# Nanobody variants against a NIPSNAP domain-containing protein

The target is a NIPSNAP domain-containing protein from Actinomycetes.

Target sequence: MIYELREYTVIPGRMPELVKRFNEYTLRLFKKHDIDCVFCTLTAIGENSHNELIYVVRFESSADRDEKWTTFVADPEWVEALELSEKAAGGPLVSSIRNRILSSAAFE

Starting nanobody, numbered sequentially rather than by an antibody scheme: QLQLVESGGGLVQAGGSLRLSCTASGSTGTMGWFRQGPGKEREFVAVIDRNGSATYYVDSVKGRFTISRDNAKNTLYLQMNSLKSEDTAVYYCAAALWEYTPLQYWGKGTRVTVSS

The two are predicted to dock like this:
């Protein structure tokens, strides 16, 4: 099992549209592509408060991750969701995306 | 702003071959080809990750089309063999700035016409 932390830096004023896209499209399309979303949260306190969405997804392996992301980003339904949400907001929702690939360990 | 320019489209006989190119103005993550035939919705054709380790094709082009990329030239390719009339479409290049992020950048397309 590997985990991927994704950190979206959101363009000010566009968080409501990003949360809407997650609820209406992103989380459902994760299920369609068998991408296991462990949690999805907003940064309440800390650096980039109110303008940061953080989620973690889980994969069986590097190969599993590459396969599932590749099919997800190319899904025409996802491409449409991006176009609709950005049209509604007047532009992109996110200015940057950072990631880390994480491994599990035996924690007691 | 990332710019994508397609080339290599044209008229080709059924059974023939054509190679499309797409040059990006800077480095990219995930890239793909989409197409829109006359009176049809835009459809997925092929996608490739940054390192070329993962590729996927729509079933109708598997074994006939090959997606590849040359990151030193910021260029995406689509080798199209054994072309059929149903492959007639405007072909669009799409790209993300980073790996496995949204395909937010699109070219204007290059037209492919397959005559019988």
């Amino acid at each position: 099992m590997i985990y991927e932390l994704r950190e979206y830096t959101v363009i000010p004023g566009r968080m409501p549209e990003l949360v809407k896209r997650f609820n209406e499209y992103t989380l459902r399309l994760f299920k369609k592509h068998d991408i296991d979303c462990v949690f999805c949260t907003l940064t309440a306190i800390g650096e980039n408060s109110h303008n940061e969405l953080i989620y973690v997804v889980r994969f069986e392996s590097s190969a599993d991750r590459d396969e599932k992301w590749t099919t997800f980003v190319a899904d025409p339904e996802w491409v449409e969701a991006l176009e609709l949400s950005e049209k509604a907001a007047g532009g992109p929702l996110v200015s940057s995306i950072r990631n880390r690939i994480l491994s599990s360990a035996a924690f007691e | 702003q990332l710019q994508l320019v397609e080339s290599g489209g044209g008229l080709v006989q059924a059974g023939g071959s054509l190679r499309l190119s797409c040059t990006a103005s800077g480095s990219t993550g995930t890239m793909g080809w989409f197409r829109q035939g006359p009176g049809k919705e835009r459809e997925f054709v092929a996608v490739i990750d940054r390192n070329g380790s993962a590729t996927y094709y729509v079933d109708s082009v598997k074994g006939r089309f090959t997606i590849s990329r040359d990151n030193a030239k910021n260029t995406l390719y689509l080798q199209m063999n054994s072309l059929k009339s149903e492959d007639t479409a405007v072909y669009y290049c799409a790209a993300a700035l980073w790996e496995y992020t949204p395909l937010q950048y699109w070219g204007k397309g290059t037209r492919v016409t397959v005559s019988s």

All structures and outcomes here come from computation, and none has been measured.

## CDR2 and CDR3 around the target's Asp66 helix

The first design carries S53K, in the binder's CDR2 loop, where Ser53 just grazes the target's Asp66. This variant is predicted to bind about as well as the start, which remains the running best. The lysine finds no lasting partner, so its positive charge apparently gains little from the nearby acid.

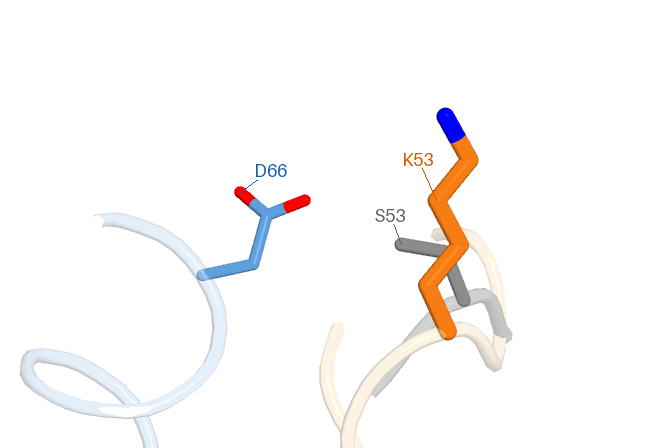
S53K beside target Asp66, with the old side chain in gray, the new one in orange and the target in blue. In every panel, a dashed line is a polar contact in that particular model; only those that persist from model to model count as bonds in the text.

Y56Q changes a tyrosine at the edge of CDR2 that lies against the target's Glu67, Thr70 and Thr71. Predicted binding deteriorates sharply versus the running best. The complex cannot be placed reliably, so there are no new contacts to read, but a flexible amide probably cannot replace a broad ring lying along a helix.

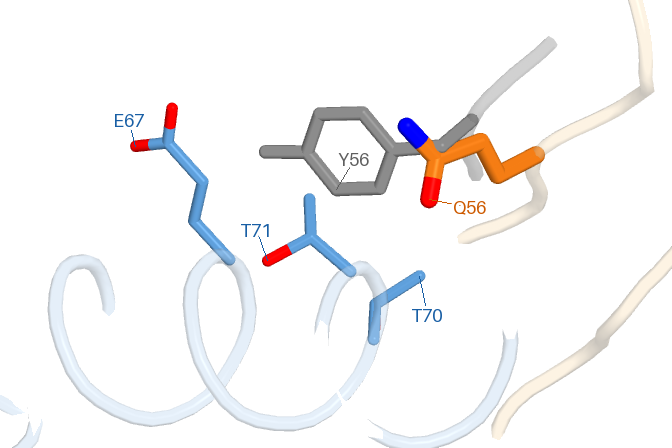
Y56Q with target Glu67, Thr70 and Thr71.

In CDR3, the binder's Thr101 rests on Ile97, in a target strand. If T101Y is introduced, binding is expected to stay much the same, and the change is not kept. The tyrosine still meets Ile97 and hydrogen-bonds to its backbone, while binder Tyr100 loses its backbone hydrogen bond to target Arg6. The gain and loss may cancel.

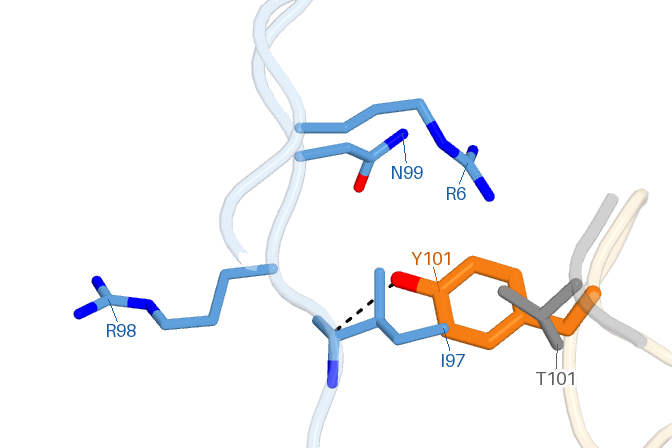
T101Y with target Arg6, Ile97, Arg98 and Asn99.

Y100N alters the neighboring binder residue. Besides its backbone bond to target Arg6, Tyr100 nestles against the target's Arg65, Asp66 and Trp69 and hydrogen-bonds to Asp66. In the prediction, the change severely compromises binding. No dependable arrangement of the two proteins emerges; asparagine is presumably too short to cover the same stretch of helix.

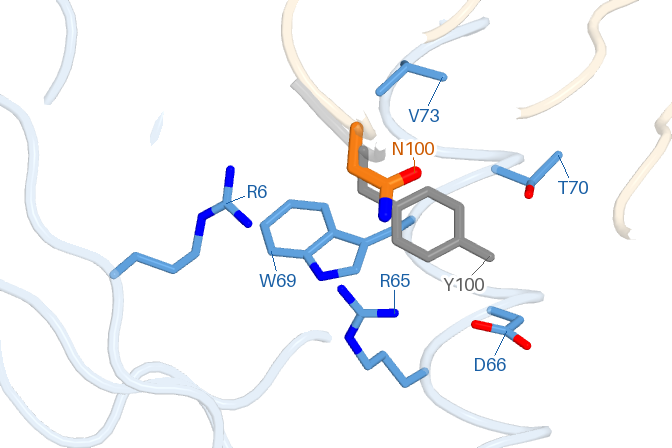
Y100N with target Arg6, Arg65, Asp66 and Trp69.

Y56P puts proline in place of the binder ring that covers target Glu67, Thr70 and Thr71. This variant is predicted to be far less able to bind. Its docking is too uncertain to interpret, though proline removes both the aromatic surface and a backbone NH, and either loss could matter.

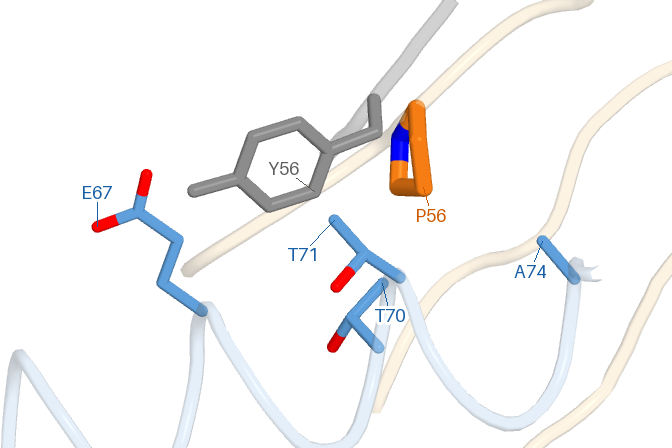
Y56P with target Glu67, Thr70, Thr71 and Ala74.

D49N swaps an acid for an amide in CDR2, where the binder's Asp49 sits close to the target's Asp66. Modelled binding improves greatly, and this design becomes the running best. Asn49 only brushes Asp66, and binder Phe44 and Val47 lose contact with target Pro76 and Ala74, respectively. The likely benefit is relief of repulsion between two carboxylates, since asparagine keeps nearly the same shape without the charge.

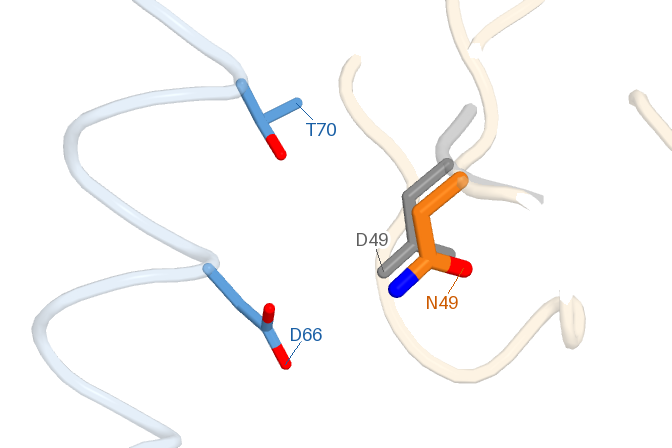
D49N with target Asp66 and Thr70.

## CDR3 against Glu86 and the target's strands

Near the end of CDR3, Gln104 hydrogen-bonds to Glu86 on a target helix. With Q104S, the forecast is essentially no change, and the running best keeps its glutamine. Serine bonds to the same glutamate, which suggests that either polar side chain can do the job.

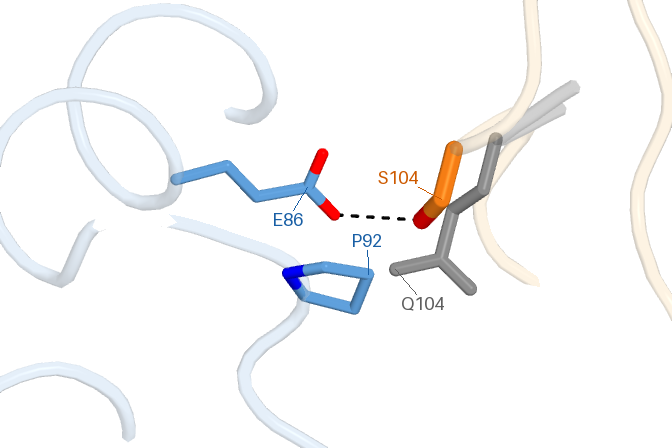
Q104S with target Glu86 and Pro92.

W98Y changes the CDR3 tryptophan lying across the target's strand residues Ser96 and Ile97. It appears neutral in the calculation and is not carried forward. Tyrosine touches both residues only lightly, so the closer packing of the larger ring seems dispensable in this design.

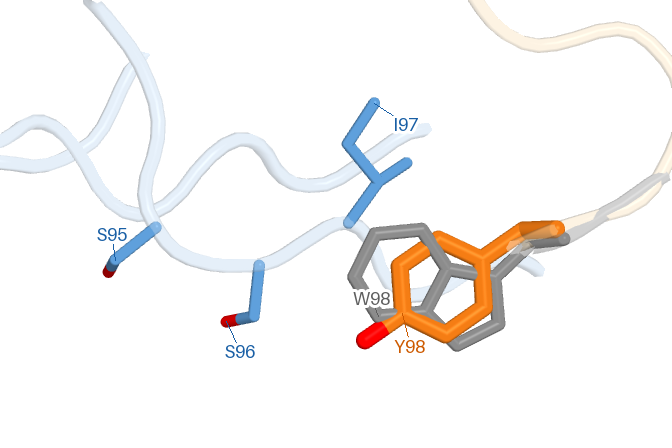
W98Y with target Ser95, Ser96 and Ile97.

T101G removes the binder side chain that leans on target Ile97. The variant is predicted to bind better, and it joins D49N in the running best. Gly101 makes only glancing contact with target Arg6, Val73 and Ile97, while binder Trp98 now reaches target Ser95. Extra room or backbone freedom may let the loop settle more comfortably against the strand.

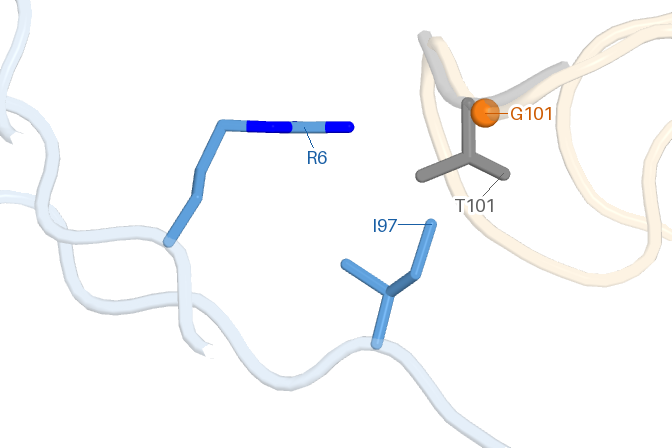
T101G with target Arg6 and Ile97.

## The helix face at Trp69 and Thr70

V47L lengthens a binder side chain just before CDR2, where valine sits against target Thr70. Computed binding falls below that of the running best, so valine stays. Leucine keeps Thr70 and adds target Val73, which binder Tyr100 and Leu103 now also meet, but binder Tyr56 loses target Ala74. The added bulk may shift how the helix is seated; more contact need not mean a better fit.

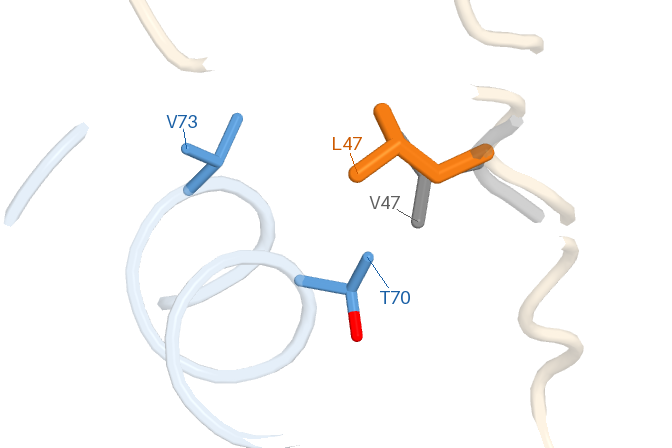
V47L with target Thr70 and Val73.

In the running best, the binder's Tyr100 lies against target Arg65, Asp66, Trp69 and Thr70, with its hydrogen bonds to Arg6 and Asp66 intact. If Y100L is introduced, the predicted result is a large impairment. Leucine retains only Trp69, and although some packing appears elsewhere, binder Trp98 leaves target Ser95 and Ser96, and binder Tyr56 leaves target Ala74. Hydrophobicity alone seems insufficient here.

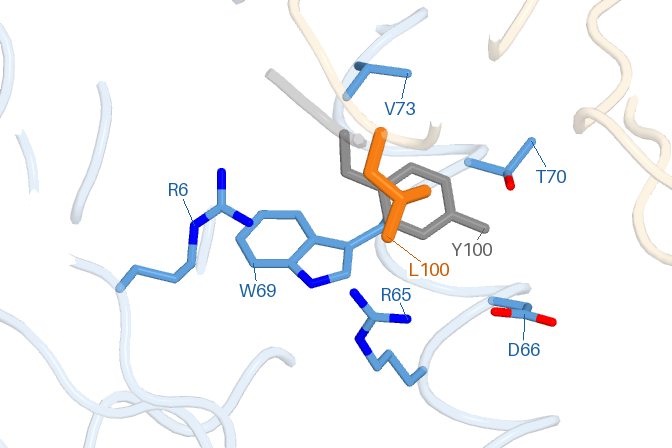
Y100L with target Arg6, Arg65, Asp66, Trp69 and Thr70.

## Along the CDR3 loop

A96S adds a hydroxyl early in CDR3, at an alanine with no persistent target contact. According to the prediction it boosts binding, and it is carried forward with D49N/T101G. The binder's new Ser96 has no regular target partner either, so the contacts do not explain the gain. An effect on the loop's own shape is possible.

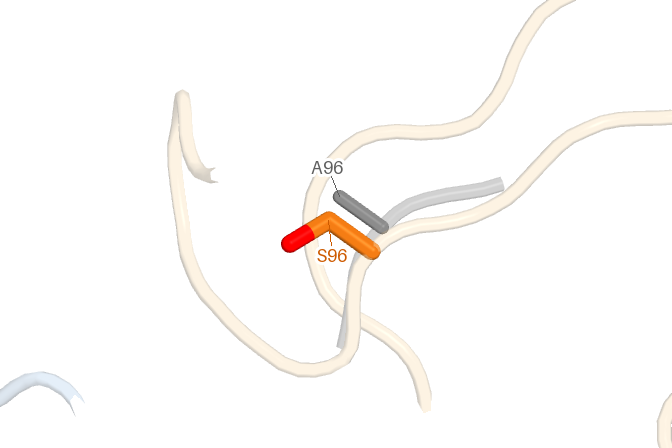
A96S, with no target residue near enough to be drawn.

G101D places an acid where the binder's glycine skims target Arg6, Val73 and Ile97. This variant is expected to be about equally able to bind, and glycine is retained. Asp101 forms a salt bridge with Arg6, and binder Thr30, Phe34 and Phe44 gain packing. However, binder Trp98 loses target Val94 and Ser95, and binder Tyr56 loses target Ala74, which may offset the new attraction.

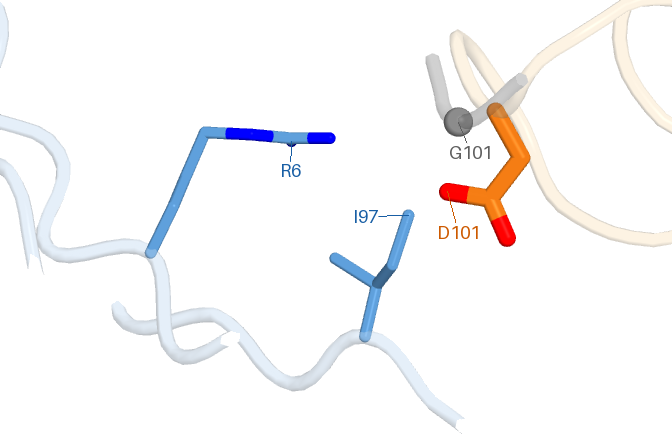
G101D with target Arg6 and Ile97.

Q104S now comes on the D49N/A96S/T101G background, where the binder's glutamine both touches target Glu86 and hydrogen-bonds to it. Predicted binding improves, making this the running best. Serine keeps the hydrogen bond and gives up the packing. A shorter side chain may cost less to hold still in the altered loop, but the contacts do not show why the same change is neutral on the earlier background.

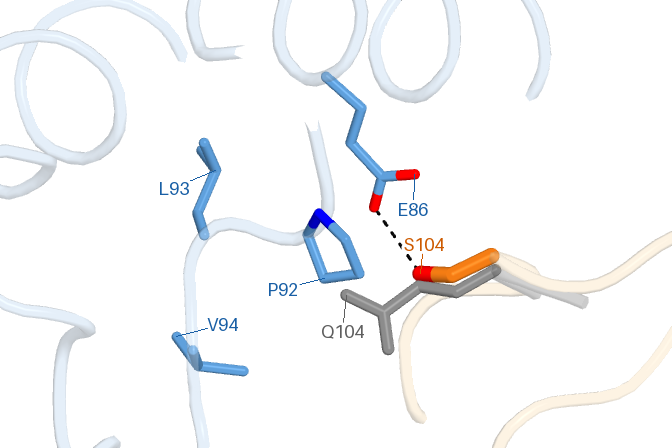
Q104S with target Glu86, Pro92, Leu93 and Val94.

## The surface around Asp66

In CDR2, the binder's Ala54 sits against target Asp66. If A54N is made, binding is expected to suffer, so alanine stays. Asparagine keeps that contact and adds a hydrogen bond to target Thr70, but binder Tyr100 loses its packing on Thr70 and binder Val47 loses target Val73. The new bond probably comes at the expense of more useful contacts.

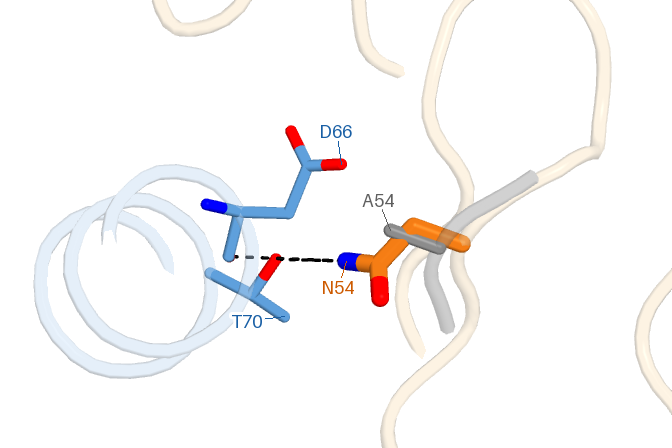
A54N with target Asp66 and Thr70.

Y100Q replaces the binder ring spanning target Arg65, Asp66, Trp69 and Thr70. In the calculation it badly compromises binding. Glutamine preserves the backbone bond to target Arg6, touches Trp69 and hydrogen-bonds to Arg65, yet no longer engages Asp66 or Thr70. A different polar contact apparently cannot make up for the ring and its hydroxyl.

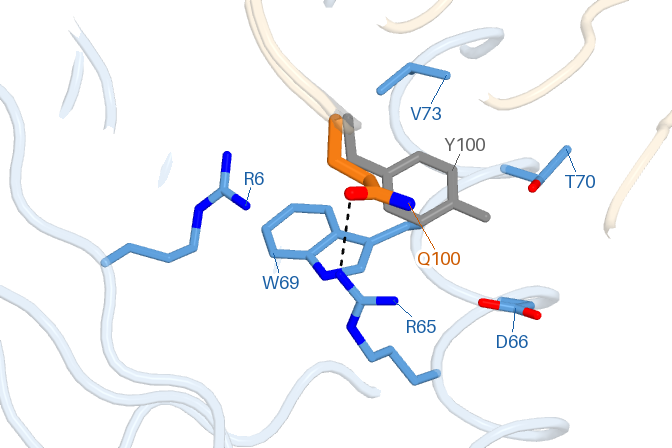
Y100Q with target Arg6, Arg65, Asp66, Trp69 and Thr70.

Y100S puts a short hydroxyl side chain in place of that same tyrosine, the hydrogen-bond partner of target Asp66. The variant is predicted to be much less able to bind. Serine holds only the backbone bond to target Arg6 and the contact with Trp69. Binder Ser53 picks up a hydrogen bond to Asp66, but among other shifts binder Tyr56 loses target Thr70 and Ala74. The hydroxyl seems to need the ring's reach and packing.

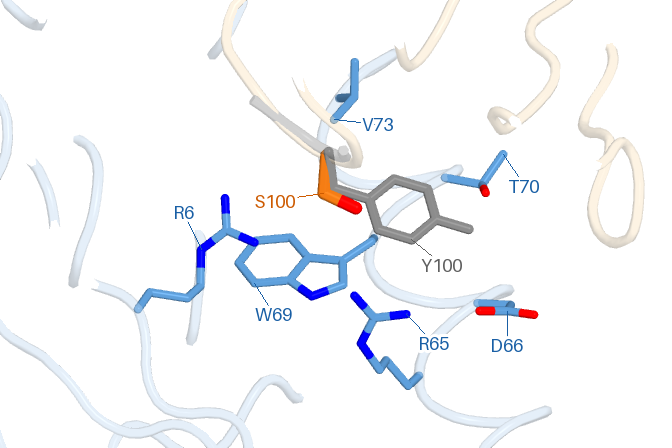
Y100S with target Arg6, Arg65, Asp66, Trp69 and Thr70.

## The CDR3 flank beside Leu82 and Glu86

S104L exchanges the binder serine bonded to target Glu86 for a nonpolar residue. Modelled binding declines against the running best. Leucine lies against target Leu82 and Glu86 but cannot make the hydrogen bond, and binder Val47 loses target Val73. The glutamate probably prefers a hydrogen-bond donor to a hydrocarbon neighbor.

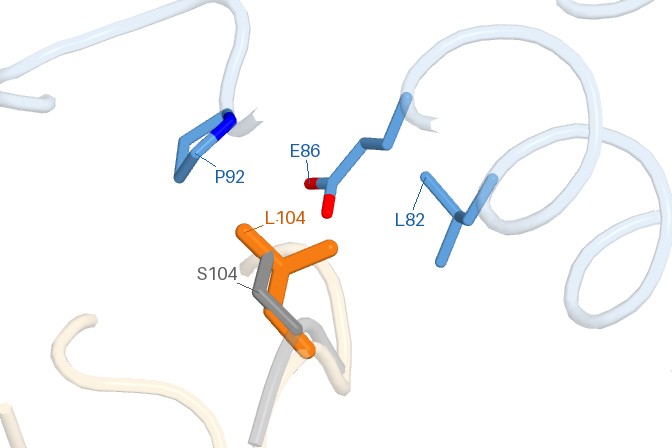
S104L with target Leu82, Glu86 and Pro92.

L103F enlarges a CDR3 leucine that only just reaches target Val73 and Leu82. With this change, the predicted verdict is little difference, and leucine is kept. Phenylalanine settles onto Val73 as binder Val47 comes off it, so one contact may simply replace another.

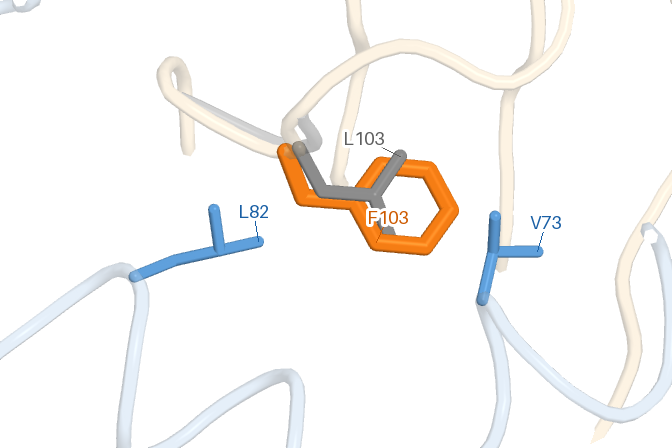
L103F with target Val73 and Leu82.

## The whole interface

The best design overall is D49N/A96S/T101G/Q104S. It is predicted to bind far better than the start, and its interface is modelled with confidence.

Final sequence: QLQLVESGGGLVQAGGSLRLSCTASGSTGTMGWFRQGPGKEREFVAVINRNGSATYYVDSVKGRFTISRDNAKNTLYLQMNSLKSEDTAVYYCAASLWEYGPLSYWGKGTRVTVSS

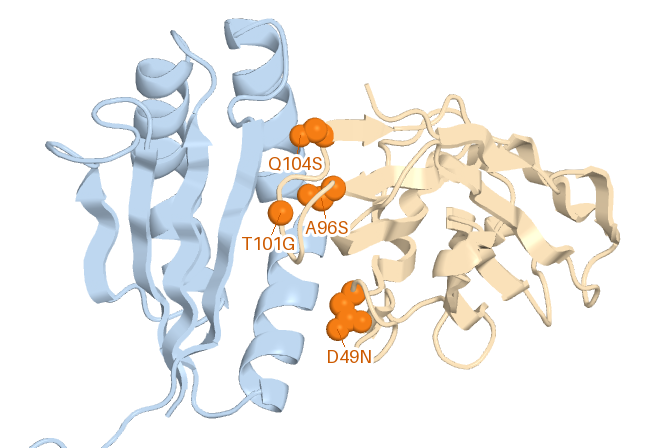
The final complex, with the target in pale blue, the binder in pale orange and the side chains changed by D49N/A96S/T101G/Q104S as orange spheres.

The predictions favor a binder that lays two tyrosines, Tyr100 and Tyr56, along the target's helical surface from Arg65 to Ala74. Every replacement tried at either position is heavily penalized. Around them, binder Phe34 and Trp106 meet target Val79, binder Pro102 meets target Leu82, and binder Arg42 pairs with target Glu83, although no design tests these positions.

Near target Asp66, the predictions strongly favor a neutral asparagine over an aspartate at binder position 49. The binder's Glu99 also lies near that acid, but its cost is untested. In CDR3 they favor serine at 96, glycine at 101 with aspartate about as good, and a hydrogen-bond donor at 104 for target Glu86, preferably serine in the final loop. Binder positions 53, 98 and 103 each tolerate the one alternative tried.

The changes to avoid, by these predictions, are removing either tyrosine, enlarging the binder's Val47 or Ala54, and making position 104 nonpolar. An added hydrogen bond, salt bridge or packing contact is not expected to help when it displaces contacts that already fit.